# Fitting a nanobody to a KH domain protein

A phenylalanine on a helix marks this site, drawing contacts from both CDR2 and CDR3 of the starting nanobody. It belongs to the target, a KH domain protein from Candidatus Micrarchaeota.

Target sequence: MTEFVKIPIERIKVFVGKDGSTKKKLEKKCNVEFNIDSDGDVELIGDPADIFFARDIVKAIGRGFTPEEALRLLEHDYGLYIIPLKDYAHSEKAITRLKGRVIGEKGKIKYNIEEATDSLISIYGNTIAIIAKIDTMEYAKEAIGMLIDGARHTSVLGYLAKTKREIWEARLKGHN

Starting nanobody: EVQLVESGGGLVQAGGSLRLSCVASGISYSLYGAAWYRQPPGNERDWVATILGDSTAYADSVKGRFTVSRDNAKNTLYLQMNSLEPEDTATYYCWDRASKIWGQGTLVTVSS

This is the structural model for those sequences.
Amino acid sequence: MTEFVKIPIERIKVFVGKDGSTKKKLEKKCNVEFNIDSDGDVELIGDPADIFFARDIVKAIGRGFTPEEALRLLEHDYGLYIIPLKDYAHSEKAITRLKGRVIGEKGKIKYNIEEATDSLISIYGNTIAIIAKIDTMEYAKEAIGMLIDGARHTSVLGYLAKTKREIWEARLKGHN
Amino acid sequence: EVQLVESGGGLVQAGGSLRLSCVASGISYSLYGAAWYRQPPGNERDWVATILGDSTAYADSVKGRFTVSRDNAKNTLYLQMNSLEPEDTATYYCWDRASKIWGQGTLVTVSS
Repeated sequence: MTEFVKIPIERIKVFVGKDGSTKKKLEKKCNVEFNIDSDGDVELIGDPADIFFARDIVKAIGRGFTPEEALRLLEHDYGLYIIPLKDYAHSEKAITRLKGRVIGEKGKIKYNIEEATDSLISIYGNTIAIIAKIDTMEYAKEAIGMLIDGARHTSVLGYLAKTKREIWEARLKGHN
Repeated sequence: EVQLVESGGGLVQAGGSLRLSCVASGISYSLYGAAWYRQPPGNERDWVATILGDSTAYADSVKGRFTVSRDNAKNTLYLQMNSLEPEDTATYYCWDRASKIWGQGTLVTVSS
């Protein structure tokens, strides 16, 4: 079975790596074959279940995650969520403002979200992408949604403080 | 040790419905990434459906008739099979991505 995923041309070198070493590592880890062209079209060849799981790794690299960050998607209960900023803003300036709100001064807001929700966030091009466990994904999505909707940073920080406690409590119940 | 146990198979008339269950035991994680396969009598095991989080994919032969879903609280994977055809007759297996373990299978027989 075969499937295609497109990544930005600028991400081809990240996906392939020096002498193809990154691509070979990804192929081994995902149990699929990757063929990539100069337009950033990535062909995935293998068993349909393996392809289905590997496509999110390819998408994550395309949305600005390192290959090492993207490989987290092979671990238990990790998922990828991609927020297309064009759904919320219709100009380059408006998109840049939304990105700036999520990043925050010196990256402080992004760091606070990642730390509180145990997630990885990539802000690349016209998307914000999240890698997180299923038990924390919705908290990260909500924090970013609040920022997109124009919530004050103090409201978001208060939400994150509450979120840290809720995640800690849920993990005690489910993993002890 | 991880174990997967399928259930819900049986004999059903063409056009009928069945819901298969796959219960995971001996694990401390969800069936976040999992798949259904089937092996028709005398044939190789074929892919049916895959689930990863909220995302699903289906073989063309079952699209629109089968739905895969998951209940993380019960560590259970489901396959809802509607509008069954005699060609759907097979032993159905679940597969867990994280452990790479197969279930023992449950037989579905669709009579014409």

Every structure and change in binding described here comes from computation, not measurement.

That phenylalanine is target Phe53. Together with its neighbor Phe52, it offers a nonpolar surface to binder Thr50, Leu52, Ser55 and Ala57 in CDR2 and Trp95 and Arg97 in CDR3. CDR1 meets target His76 through Gly79 and Ile134, while the framework reaches target Asp47, Pro48 and Ala49. Each mutant is made from, and compared with, the incumbent, meaning the best design so far. All mutations are in the binder.

## Ser30 to Ala, Ser55 to Leu, Arg97 to Lys

What happens when Ser30 to Ala, Ser55 to Leu and Arg97 to Lys alter all three CDRs? Predicted binding is about the same, and the starting design remains the incumbent.

Ala30 gives up the hydrogen bond to target Asp77, while Leu55 stays against target Phe52. Lys97 keeps target Phe53, adds Leu74 and hydrogen-bonds to the Leu73 backbone. Binder Tyr29 and Ala98 also pick up target Ile134 and Glu75, respectively. Gains and losses may cancel.

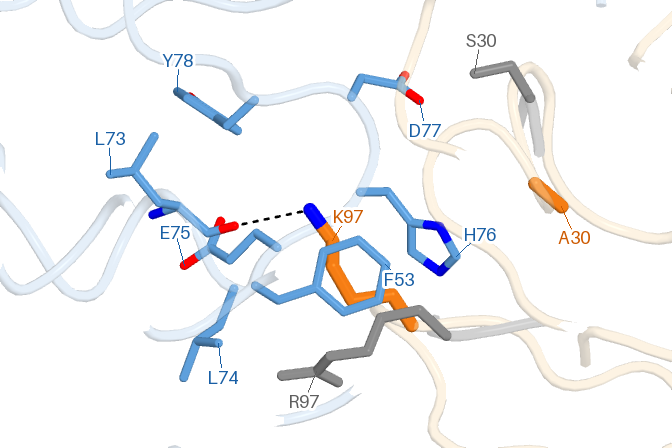
Arg97 to Lys and Ser30 to Ala, with old side chains gray, new ones orange and target residues, including Phe53, Leu73 and Asp77, blue. In every panel, a dashed line is a polar contact in that particular model; the text goes by what most predictions agree on, which may be fewer bonds.

## Tyr29 to His, Thr50 to Ile, Thr56 to Gly

How does Tyr29 to His in CDR1 fare with Thr50 to Ile and Thr56 to Gly in CDR2? The combination is computed to be unfavorable.

In the incumbent, Tyr29 rests on target His76, Thr50 meets both target phenylalanines, and Thr56 grazes target Phe52. The mutant cannot be placed reliably, so contacts cannot show which mutation matters.

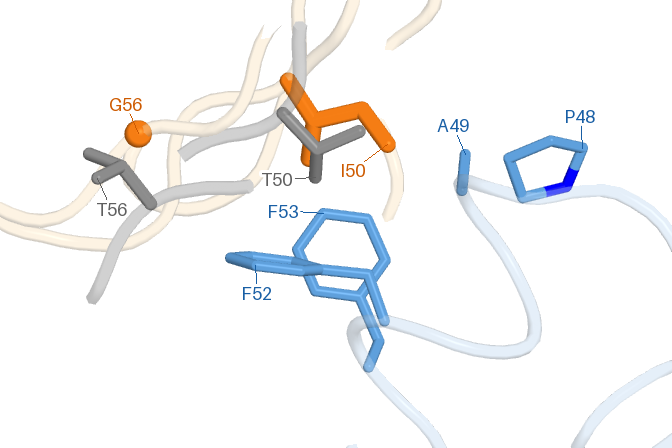
Thr50 to Ile and Thr56 to Gly beside target Ala49, Phe52 and Phe53.

## Arg97 to Leu

What does Arg97 to Leu do in CDR3? It gives a poorer predicted binder.

Arg97 lies against target Phe53, and leucine might seem a natural partner for that ring, yet no dependable binding arrangement emerges. Since lysine is tolerated alongside other mutations, length or positive charge may matter here.

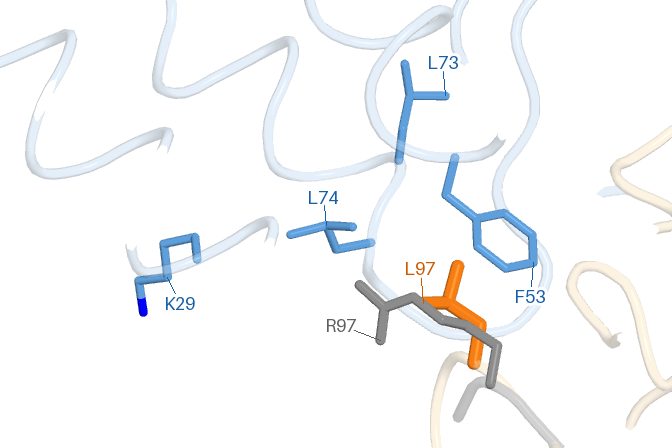
Arg97 to Leu with target Lys29, Phe53, Leu73 and Leu74.

## Ala57 to Phe

How does CDR2 take Ala57 to Phe? The mutation is computed to be unfavorable.

The alanine's methyl group already touches target Phe52. A ring may need more room than is available, although the mutant's placement is too uncertain to show a clash.

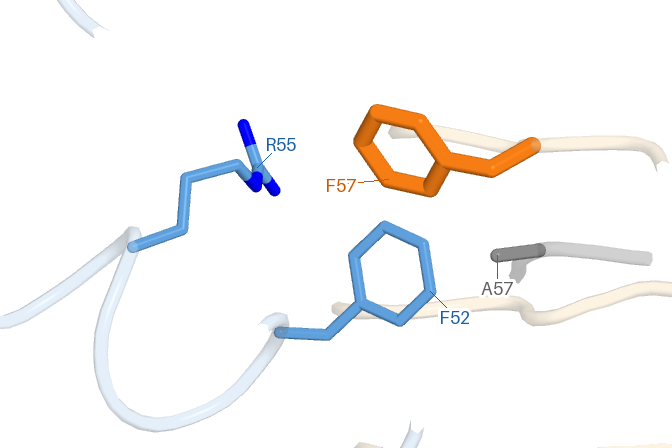
Ala57 to Phe near target Phe52 and Arg55.

## Gly33 to Leu

What comes of adding a side chain in CDR1 with Gly33 to Leu? This mutant is a poorer predicted binder.

Gly33 only brushes target Phe53, and with leucine the complex is ill defined. A branched, nonpolar group may be a bad match for the space.

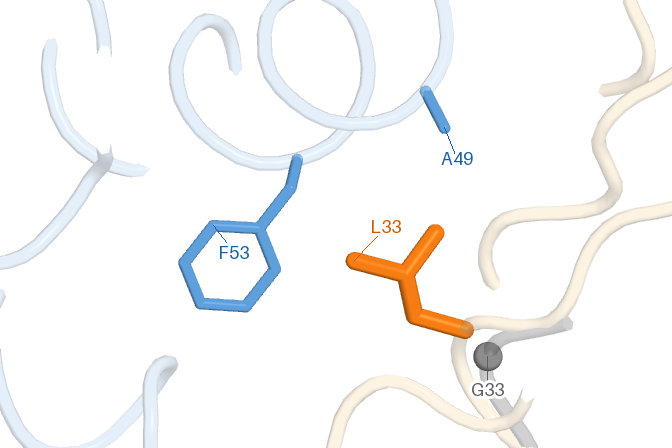
Gly33 to Leu beside target Ala49 and Phe53.

## Arg97 to Tyr

Does Arg97 to Tyr suit CDR3? The swap is computed to be unfavorable.

Tyrosine could in principle stack with target Phe53, where arginine rests, but no trustworthy structure supports that. Like leucine, it lacks a long, flexible chain with a charged tip, which may be their shared drawback.

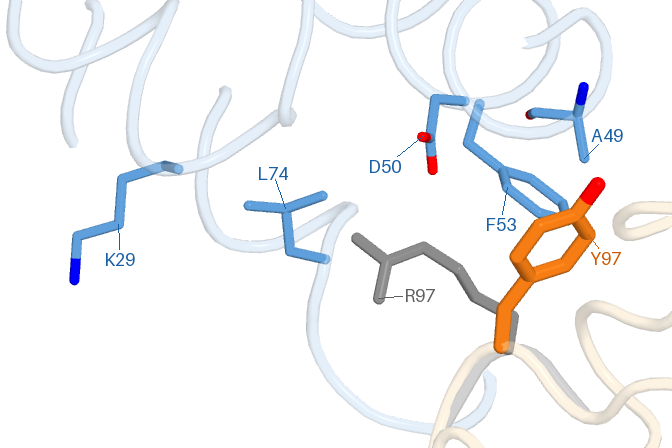
Arg97 to Tyr, laid onto the incumbent's pose, with target Lys29, Phe53 and Leu74.

## Thr50 to Tyr, Ser55 to Arg, Arg97 to His

What if Thr50 to Tyr and Ser55 to Arg in CDR2 join Arg97 to His in CDR3? The result is a poorer predicted binder.

All three original residues touch the target's phenylalanine pair, and where their replacements sit is unclear. Crowding in CDR2 and the loss of Arg97 are both plausible causes.

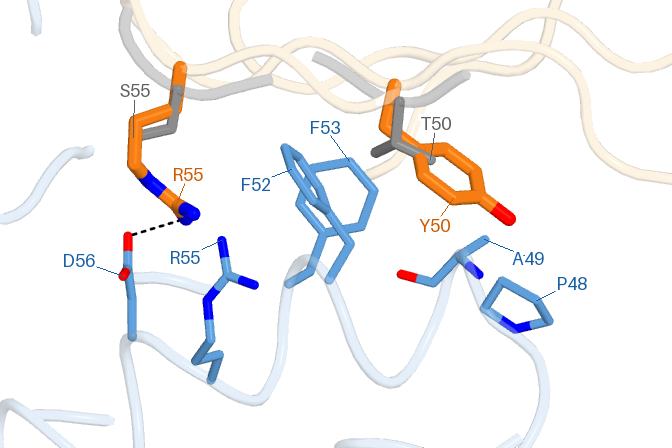
Thr50 to Tyr and Ser55 to Arg with target Phe52, Phe53, Arg55 and Asp56.

## Tyr29 to Phe, Ser30 to Asp, Tyr32 to Lys

How does CDR1 respond to Tyr29 to Phe, Ser30 to Asp and Tyr32 to Lys? Together they are computed to be unfavorable.

The new contacts are unresolved. Asp30 might repel target Asp77, the serine's hydrogen-bond partner, and Lys32 removes a ring that covers target Tyr78, Gly79 and Ile134. Phe29 merely drops a hydroxyl from the ring that meets target His76.

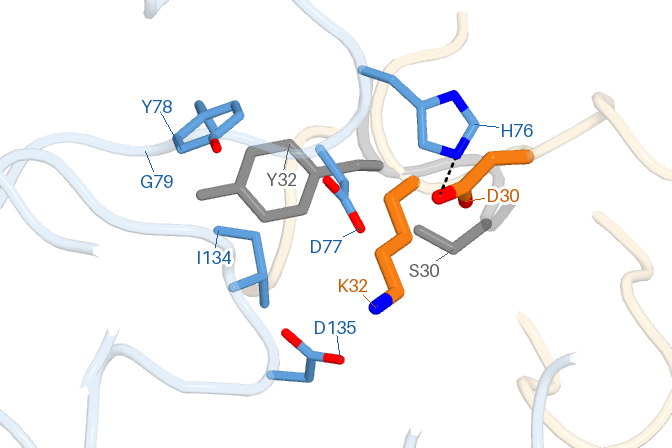
Tyr32 to Lys and Ser30 to Asp with target Asp77, Tyr78, Gly79 and Ile134.

## Gly33 to Thr

What about a modest addition to CDR1, Gly33 to Thr? It yields a poorer predicted binder.

Glycine's glancing contact with target Phe53 gives way to an uncertain interface. Threonine and leucine both branch fairly near the backbone and have limited reach, so shape may be the problem.

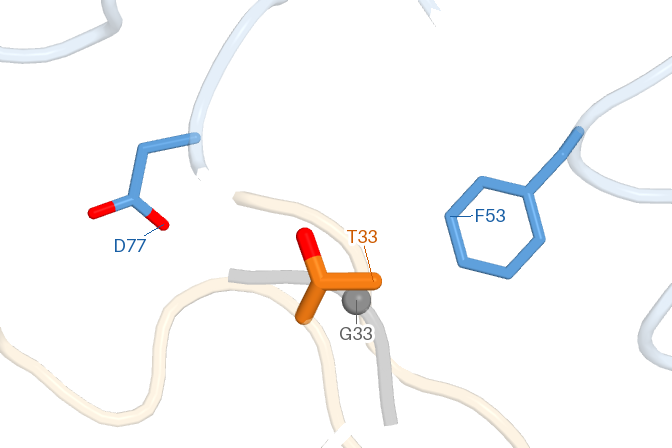
Gly33 to Thr near target Phe53 and Asp77.

## Tyr32 to Phe, Ala57 to Trp

Where do Tyr32 to Phe in CDR1 and Ala57 to Trp in CDR2 lead? The pair is computed to be unfavorable.

No reliable complex is obtained. Phe32 retains the ring that meets target Tyr78, Gly79 and Ile134, while Trp57 adds bulk where alanine meets target Phe52. The result for Ala57 to Phe casts suspicion on that bulk, but the missing hydroxyl could also matter.

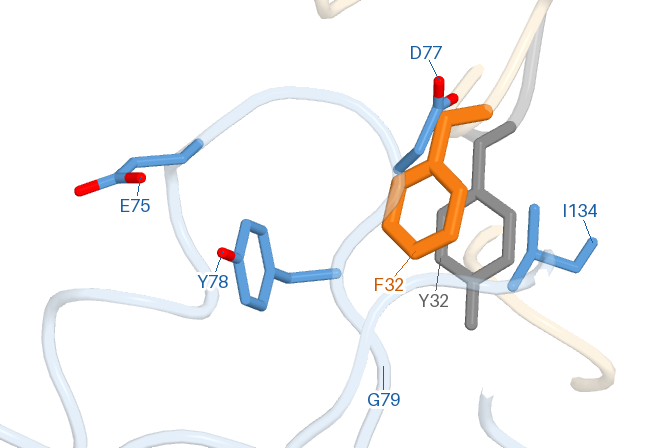
Tyr32 to Phe, laid onto the incumbent's pose, with target Asp77, Tyr78, Gly79 and Ile134.

## Thr56 to Gly, Arg97 to Thr

What follows from Thr56 to Gly in CDR2 with Arg97 to Thr in CDR3? The mutant is a poorer predicted binder, leaving the starting design as incumbent.

Thr56 hardly reaches target Phe52, though glycine could loosen the loop. Thr97 may be too short to replace arginine against target Phe53. With the mutant's position in doubt, both ideas remain guesses.

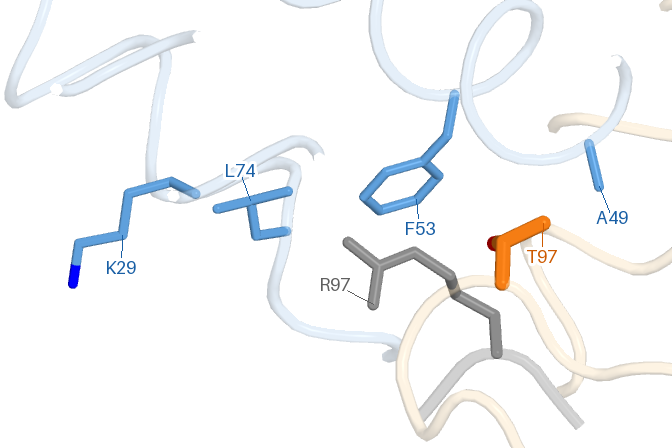
Arg97 to Thr with target Lys29, Ala49, Phe53 and Leu74.

## Tyr29 to Phe, Gly33 to Arg, Thr50 to Val

How do Tyr29 to Phe and Gly33 to Arg in CDR1 fare with Thr50 to Val in CDR2? This mutant is a far better predicted binder and becomes the incumbent.

Where glycine offered almost nothing, Arg33 lies along target Phe53 and Leu73, forms a salt bridge with target Asp56, and hydrogen-bonds to the target backbone at Leu73 and Tyr78. Its unbranched stem can cross a nonpolar surface and deliver a charged tip beyond, which neither leucine nor threonine can do.

Val50 exchanges threonine's hydroxyl for a methyl, keeping both target phenylalanines and adding target Ala49. Phe29 stays on target His76. Binder Arg97 now also touches target Leu74 and hydrogen-bonds to the backbone of target Lys29. Arg33 shows the most striking change in contacts, but it is never tried alone, so the credit belongs to the set.

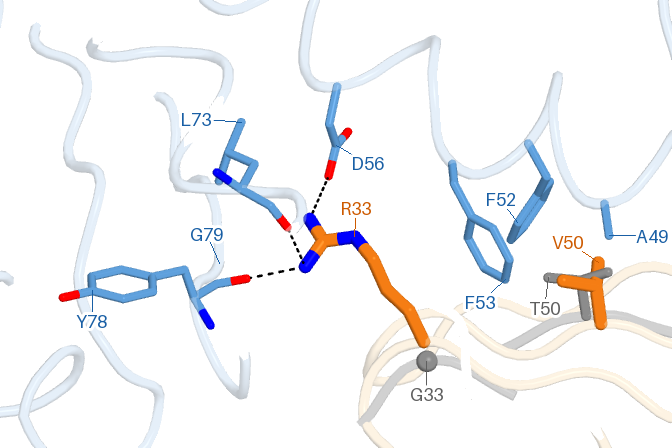
Gly33 to Arg and Thr50 to Val with target Ala49, Phe52, Phe53, Asp56, Leu73 and Tyr78.

## Ser55 to Gln

What does Ser55 to Gln do in CDR2? It is computed to be favorable and is carried forward.

Both side chains lean on target Phe52, so the contacts offer no clear explanation. The longer glutamine may cover more of the ring while keeping a polar end.

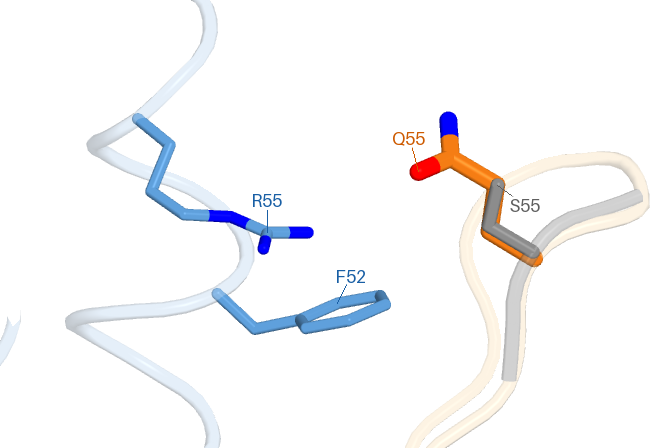
Ser55 to Gln beside target Phe52 and Arg55.

## Ser28 to Val, Ser30 to Thr

How does CDR1 take Ser28 to Val and Ser30 to Thr? The pair makes a better predicted binder, and both mutations are kept.

In the incumbent, Ser30 holds target Asp77 through backbone and side-chain hydrogen bonds. Thr30 preserves these and, with an extra methyl, also nestles against target Asp77 and Ile134. Neither serine nor valine at binder position 28 makes lasting contact with the target. The closer fit of Thr30 is a plausible explanation, but an indirect effect of Val28 cannot be excluded.

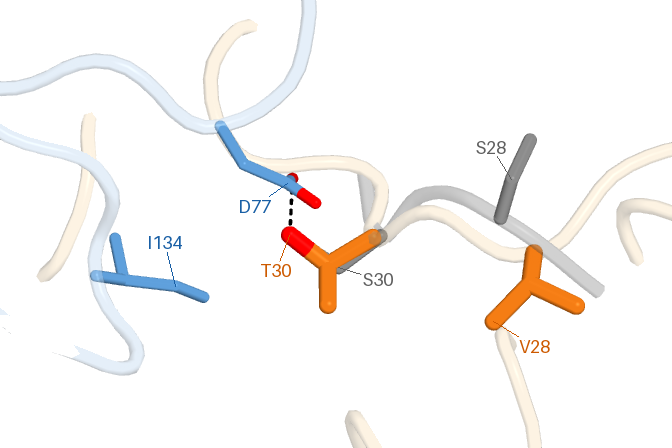
Ser30 to Thr and Ser28 to Val with target Asp77 and Ile134.

## Thr30 to Arg, Val50 to Thr, Ala98 to Ser

What happens with Thr30 to Arg, Val50 to Thr and Ala98 to Ser, one in each CDR? The combination is computed to be strongly unfavorable, and the incumbent stands.

Arg30 still touches target Ile134 but loses the hydrogen bonds and packing with target Asp77. Thr50 lets go of target Ala49, while Ser98 stays on target His76. Elsewhere, binder Phe29 leaves target His76 and binder Tyr32 leaves target Asp77, suggesting that CDR1 is unsettled. A new hydrogen bond from binder Gln55 to target Arg55 apparently cannot compensate.

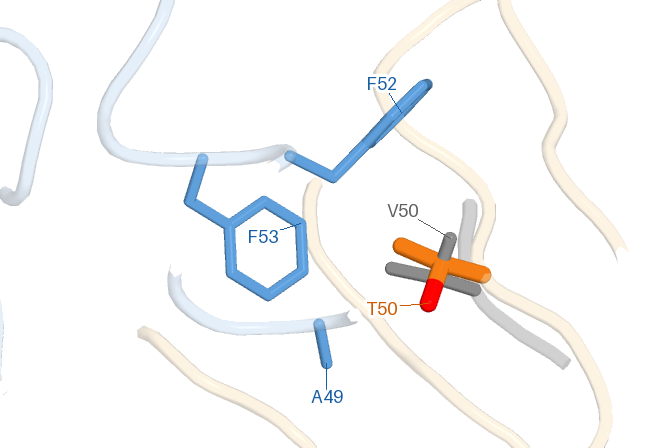
Val50 to Thr beside target Ala49, Phe52 and Phe53.

## What the predictions favor

The best design overall carries Ser28 to Val, Tyr29 to Phe, Ser30 to Thr, Gly33 to Arg, Thr50 to Val and Ser55 to Gln. It is a far better predicted binder than the start, with a confidently modelled interface.

Final nanobody: EVQLVESGGGLVQAGGSLRLSCVASGIVFTLYRAAWYRQPPGNERDWVAVILGDQTAYADSVKGRFTVSRDNAKNTLYLQMNSLEPEDTATYYCWDRASKIWGQGTLVTVSS

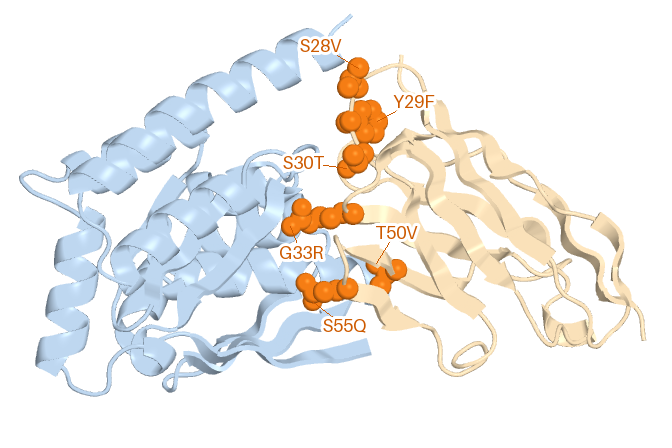
The final complex, with the target pale blue, the binder pale orange and side chains that differ from the start as orange spheres.

The predictions favor a snug cover over target Phe52 and Phe53, made of nonpolar Val50 and Leu52, a small Ala57 and the longer, polar Gln55. They also favor long, positive side chains that run past target Phe53 to polar partners: binder Arg33 reaches target Asp56 and the nearby backbone, and binder Arg97 reaches the backbone of target Lys29.

Along target His76 to Gly79, the preferred binder has aromatic rings at positions 29 and 32, and a small hydrogen-bonding residue at 30, threonine in the best design, to hold target Asp77. Binder Ala98 also meets target His76, and framework Tyr37 and Trp47 extend the interface to target Asp47 and Pro48.

Single mutations argue against leucine or threonine at binder position 33, phenylalanine at 57, and leucine or tyrosine at 97. Less directly, the combined mutants suggest avoiding a charged residue at 30, anything larger than valine at 50, and the replacement of Tyr32.